The target is a histidine kinase from Bacillota, possibly a single domain of it: MDELALNILDIAYNSIRAHASMIYIQIVDSVENNIIDISIKDNGHGMDKETVEKVIDPFYTTRTTRKVGLGIPLFKQNAELTGGYLKINSQINEGTNVEVRFIKNNIDTPVMGNIVETMVTLIQANEDIDYEFEYKTDNSDFIMKTKDMKDILGDVKITEPEVLLWLKDYIKEGLVS

The starting design is a 76-residue minibinder with two helices: LEREERRVRKLQRKIDERQDELRDLAEELSSSGSGSAEADRAIRAVERELRSFSGLRRILMARMERWQRRAAEARQ

Computed backbone of the complex, before any changes:
Amino acid sequence: MDELALNILDIAYNSIRAHASMIYIQIVDSVENNIIDISIKDNGHGMDKETVEKVIDPFYTTRTTRKVGLGIPLFKQNAELTGGYLKINSQINEGTNVEVRFIKNNIDTPVMGNIVETMVTLIQANEDIDYEFEYKTDNSDFIMKTKDMKDILGDVKITEPEVLLWLKDYIKEGLVS
Amino acid sequence: LEREERRVRKLQRKIDERQDELRDLAEELSSSGSGSAEADRAIRAVERELRSFSGLRRILMARMERWQRRAAEARQ
């Protein structure tokens, strides 16, 4: 099943491979505006203009032994199928921002999937990265920053099982509110 | 440990401050007689912070209690 949450996970892995210390993930899911907008921004090593052009080209990624831009051509293709788009803004030593739009009521628009599990998976795998996650709808705006939680936890790791279990419930409740 | 107790006290102070802020926002909304999207967003943001602080406080307290229990057992 092709889910937005899994695509987001794939794109965030690019940020990890770029040695980011901060990853910002924003989802805007608006019935009123008939859109799902997704932004994945990092402070990793970035890409030059030539590399950006290559990572969005599906023919380039099928023949290289070095995988750069994991999931980007598929994400772009799926967004364009709905009438949306994918944009990349990147600069060497500054980082990368991937912006994707889906037209929400299009029959080909994928379901969101388990975004809670995606976020917990990212946090569990990469405890040193600071994640900021925002899920915004017409009526709500949930924001979470793992840096604030780590500052409070001190010597307790955010990846401790009891912290991860609480985090799942915390995000899940935040998305329903 | 002493560092954990300081961390919990600091967190309790943050909780108290946010509860005061929530009370002030609720009073302001009640006295004006109008609800706005901006006021609702502010209240929800404070409530979200309180959920986070309360959950983390509970985790830190549970860990402290486990350490205290182990220390008492080791003295036997």

The site centres on a hydrophobic patch formed by target Met149, Ile152, Leu153, Trp166 and Tyr170, bordered by the acidic Asp155, Glu160 and Glu162. The binder's second helix lays Phe53, Leu56 and Ile59 across the patch, while its first helix reaches target Ile152 and Asp155. All structures and outcomes here come from computational prediction, not measurement.

In the Leu11Ala, Lys14Phe and Glu49Thr variant, the predicted interaction with the target is greatly weakened. Of the original residues, only binder Leu11 has a steady contact, with target Ile152. The variant cannot be placed reliably, so the cause is unclear, and the starting design remains the baseline.

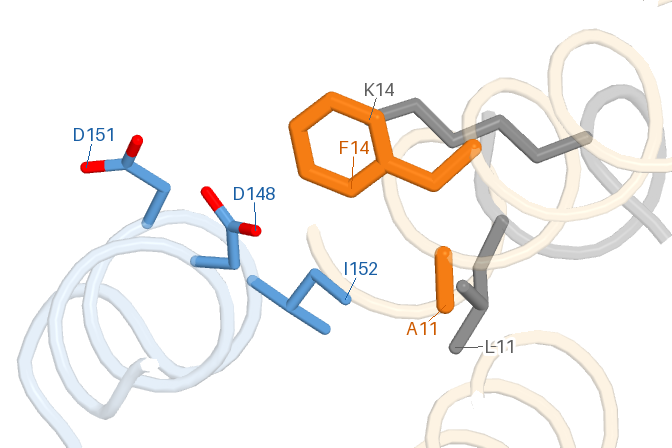
Lys14Phe and Leu11Ala near target Asp148, Asp151 and Ile152, with old side chains gray, new ones orange and target residues blue. Each close-up shows one of several predicted models, with close polar atoms joined by dashes; the text goes by what most predictions agree on, which may be fewer bonds.

The predicted effect of Ala39Leu, Glu49Thr and Met64Ala on binding, judged against the baseline, is a reduction. None of these positions engages the target steadily before or after. Binder Arg63 does lose its salt bridge to target Glu160, suggesting an indirect effect.

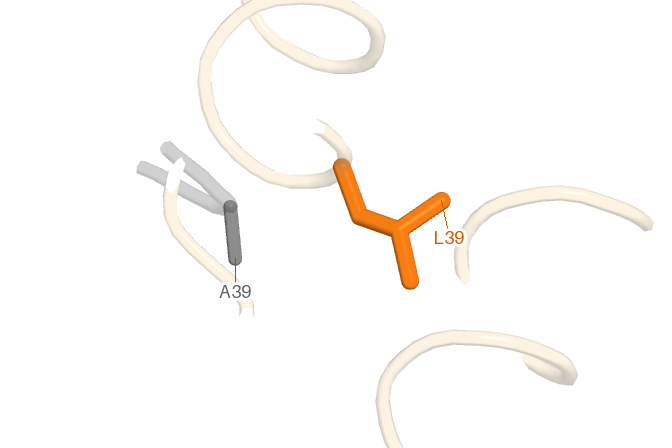
Ala39Leu, with no target residue close enough to draw.

Carrying Arg44His, Gly55Lys and Arg63Trp, the binder forms a modelled interaction weaker than the baseline's. The pose shifts and Lys55 pairs with target Asp169, but His44 drops the hydrogen bond to the backbone of target Asn139. Trp63 only grazes target Glu162, whereas arginine bridged both it and Glu160. A neutral ring probably suits that acidic spot poorly.

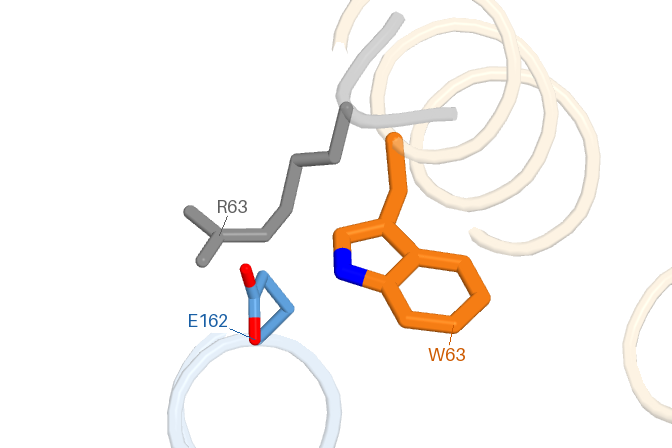
Arg63Trp beside target Glu162, with the old binder overlaid on the new pose.

With Leu11Ala, Arg48Val and Gly55Lys in place, the binder is expected to bind better, and this becomes the baseline. In a shifted pose, Ala11 meets target Leu153 where leucine met Ile152. Val48 gives up arginine's contacts with target Asp141 and Phe142 to rest against Glu173. Lys55, replacing a glycine that brushed target Trp166, forms a salt bridge with that same glutamate. Binder Lys14 and Arg18 also reach target Ile152. The new charge pair may help, as may removing glycine from a helix, but no swap can be credited alone.

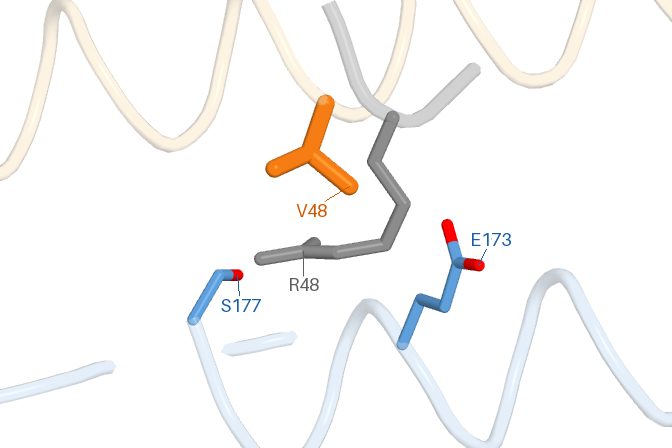
Arg48Val near target Glu173 and Ser177, with the old binder overlaid on the new pose.

In the Leu1Met, Lys14Phe and Glu27Arg variant, the computed interaction is much weaker. Phe14 keeps lysine's contact with target Ile152 and adds Asp151, while binder Arg18 lets go of Ile152. Positions 1 and 27 stay out of the interface. These modest changes do not explain so large a drop.

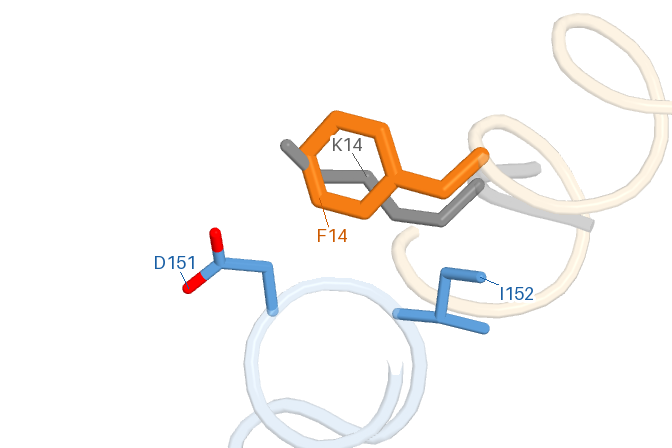
Lys14Phe beside target Asp151 and Ile152.

The effect of Arg18Ala, Ala45Asp and Glu49Ile on predicted binding is a large reduction. Ala18 no longer reaches target Ile152, and Asp45, like alanine, just skims target Ser177. Ile49 still lies against target Tyr170 but cannot make the hydrogen bond that glutamate makes in this baseline, which may be part of the cost.

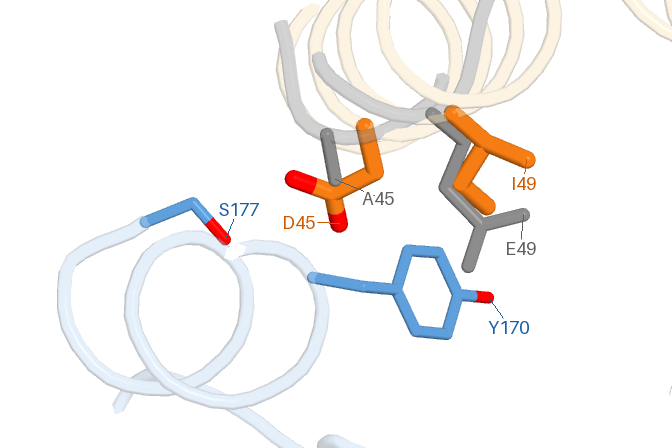
Glu49Ile and Ala45Asp with target Tyr170 and Ser177.

Carrying Glu49Ile, Lys55Ile and Arg66Glu, the binder is predicted to interact far more weakly than the baseline. No dependable pose emerges. The swaps remove the binder's polar partners for target Tyr170, Glu173 and Glu162, respectively, and Glu66 could repel the carboxylate that arginine attracted.

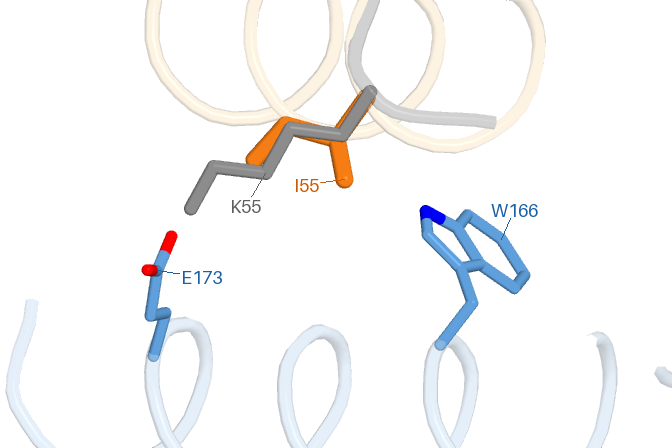
Lys55Ile with target Trp166 and Glu173.

With Ala11Leu, Gln19Glu and Arg58Pro in place, expected binding is much worse. Leu11 touches target Leu153 as alanine did, and positions 19 and 58 have no steady partner either way. Contacts rearrange along the second helix: binder Val48, Arg51 and Ser52 gain partners, while Glu49 loses its hydrogen bond to target Tyr170. Proline, lacking a backbone amide hydrogen, plausibly distorts this helix.

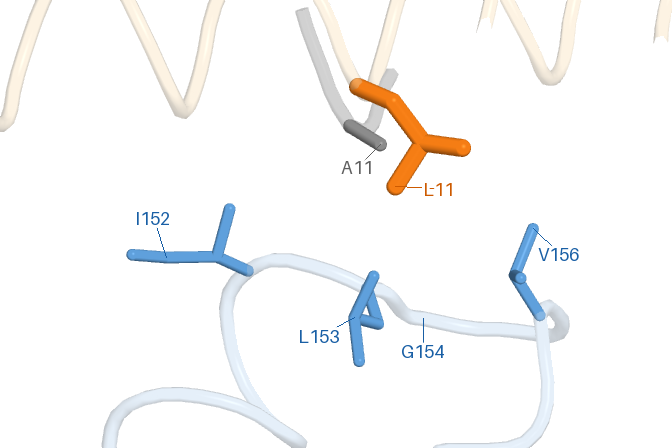
Ala11Leu among target Ile152, Leu153, Gly154 and Val156.

In the Glu2Thr, Lys14Phe and Glu49Thr variant, the modelled interaction is strengthened, and all three swaps join the baseline. Phe14 spans target Ile152 and Asp148, Thr49 preserves both the packing and the hydrogen bond with target Tyr170, and position 2 remains unengaged. As the pose shifts, binder Arg3 regains a salt bridge to target Asp155 and binder Arg7 settles against target Leu153 and Val156, although binder Ala11 leaves Leu153 and Arg18 leaves Ile152. Both Lys14Phe and Glu49Thr appeared in poorer variants, so their value seems to depend on the surrounding sequence.

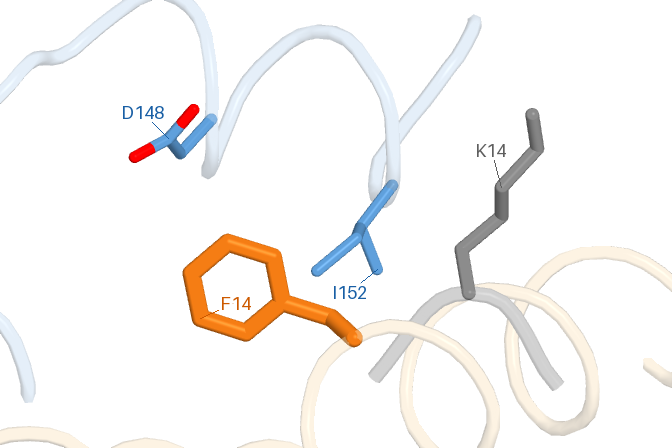
Lys14Phe with target Asp148 and Ile152, the old binder overlaid on the new pose.

The computed effect of Gln19Lys, Glu27Arg and Arg63Trp on binding, judged against this baseline, is a steep reduction. The variant's placement is uncertain. Only Arg63 had steady contacts, lying on target Val156 and pairing with Glu160 and Glu162, so its replacement is the likeliest cause.

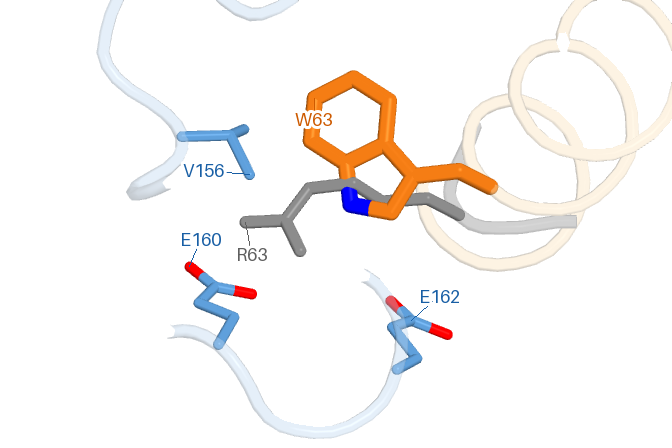
Arg63Trp near target Val156, Glu160 and Glu162, with the variant overlaid on the earlier pose.

Carrying Lys10Arg, Arg41Leu and Arg51Lys, the binder forms a much weaker predicted interaction. Arg10 keeps the hydrogen bond to the backbone of target Asp151 but loses contact with Ile152, and Lys51 loses a glancing touch on target Glu173. Leu41 still meets target Asn139 but gives up Ser140 and the hydrogen bond to the Asp138 backbone. That polar loop probably prefers a long hydrogen-bond donor.

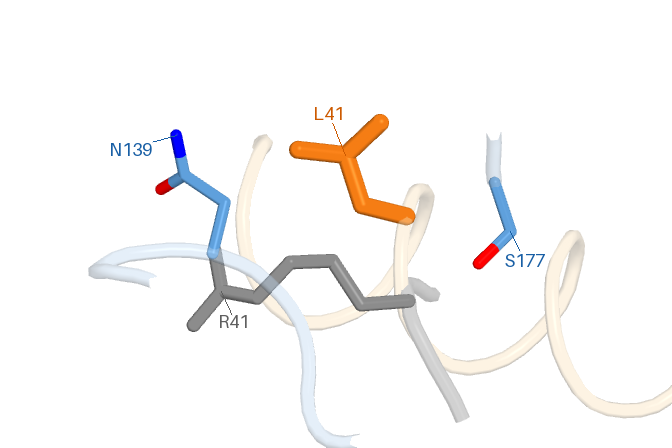
Arg41Leu with target Asn139 and Ser177, the old binder overlaid on the new pose.

With Arg51Thr, Phe53Leu and Arg63His in place, the binder is expected to bind far worse. There is no trustworthy pose to inspect. Binder Arg51 was marginal, but Phe53 nestled among target Met149, Ile152, Trp166 and Tyr170. Leucine may underfill that space, and a mostly neutral histidine is unlikely to replace the salt bridges of Arg63.

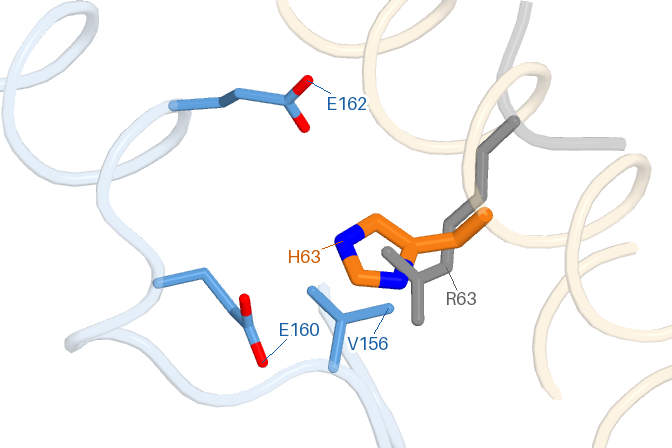
Arg63His with target Val156, Glu160 and Glu162.

In the Arg44Asn, Arg58Glu and Glu73Ala variant, the predicted interaction is roughly preserved, and the baseline stays. Asn44 hydrogen-bonds to target Ser177 instead of the Asn139 backbone, and binder Arg51 gains a salt bridge to target Glu173, perhaps an even trade. Positions 58 and 73 remain outside the interface.

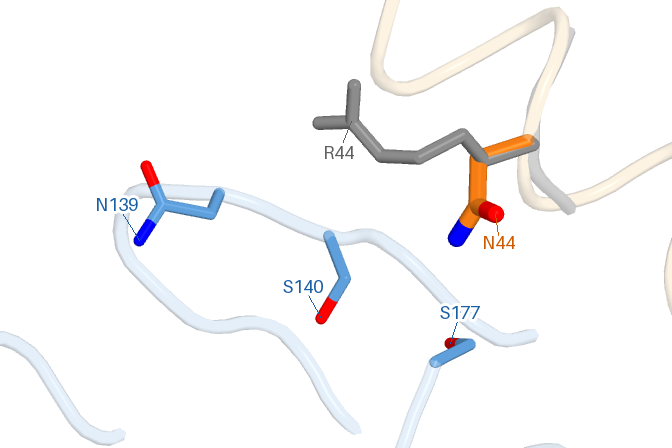
Arg44Asn with target Asn139, Ser140 and Ser177.

The effect of Leu1Met, Glu28Gln and Arg66Glu on modelled binding is a large reduction. The complex is too uncertain to read. Binder Leu1 and Glu28 had no steady partners, so suspicion falls on reversing the charge of Arg66, which paired with target Glu162.

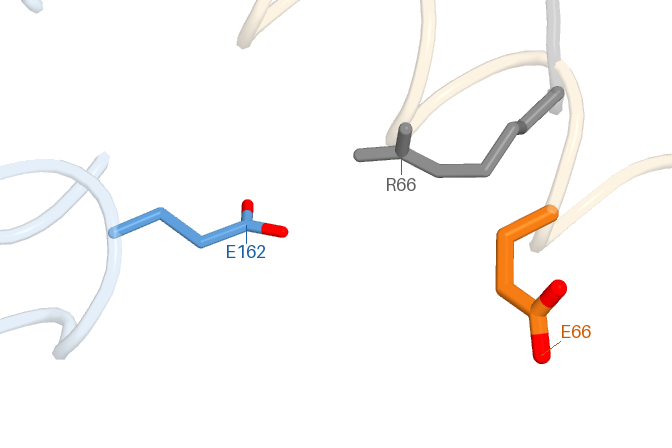
Arg66Glu beside target Glu162.

Carrying Val48Ile, Ser52Asn and Arg63Gln, the binder has a computed interaction far weaker than the baseline's. It finds no convincing pose. Binder Val48 sat against target Tyr170 and Glu173, and binder Ser52 against target Trp166 and Tyr170, so larger residues may crowd this surface. Gln63 also lacks the charge to pair with target Glu160 and Glu162.

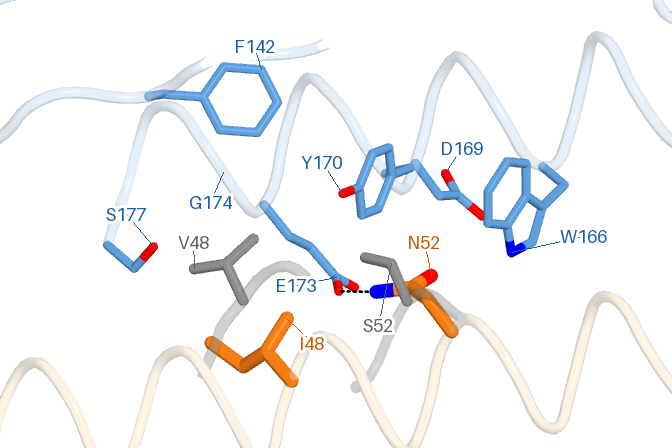
Ser52Asn and Val48Ile near target residues including Trp166, Tyr170 and Glu173.

The best design carries Glu2Thr, Leu11Ala, Lys14Phe, Arg48Val, Glu49Thr and Gly55Lys, and is predicted to bind far better than the start: LTREERRVRKAQRFIDERQDELRDLAEELSSSGSGSAEADRAIRAVEVTLRSFSKLRRILMARMERWQRRAAEARQ

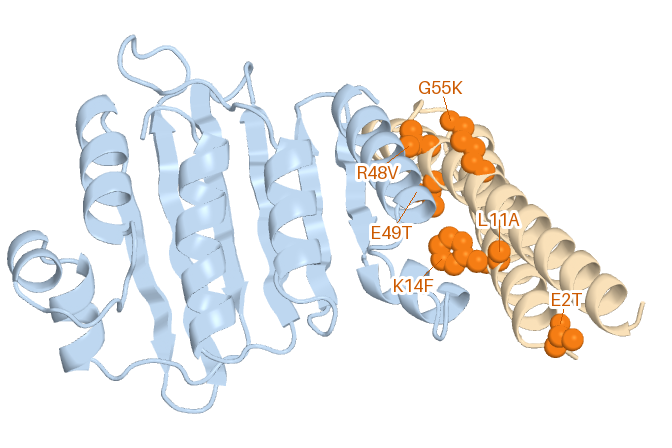
The final complex, with the target pale blue, the binder pale orange and side chains that differ from the start as orange spheres.

The predictions favor a hydrophobic centre flanked by positive charge, though swaps always came in groups and individual roles are inferred. Binder Phe53, Leu56 and Ile59 cover the patch around target Trp166, while Ala11 and Phe14 cover target Ile152. Beside target Tyr170, the favored binder residues are compact: Val48, Ser52 and a hydrogen-bonding Thr49.

Around that centre, binder Arg3 and Arg7 pair with target Asp155, Lys55 with target Glu173, Arg63 with target Glu160 and Glu162, and Arg66 with target Glu162. Binder Lys10, Arg41 and Arg44 hydrogen-bond to the target backbone, with asparagine apparently tolerated at 44. The predictions argue most consistently against replacing Arg63 or making position 66 acidic, and more tentatively against isoleucine at 49, leucine at 41 or 53, added bulk at 48 and 52, and proline in the second helix.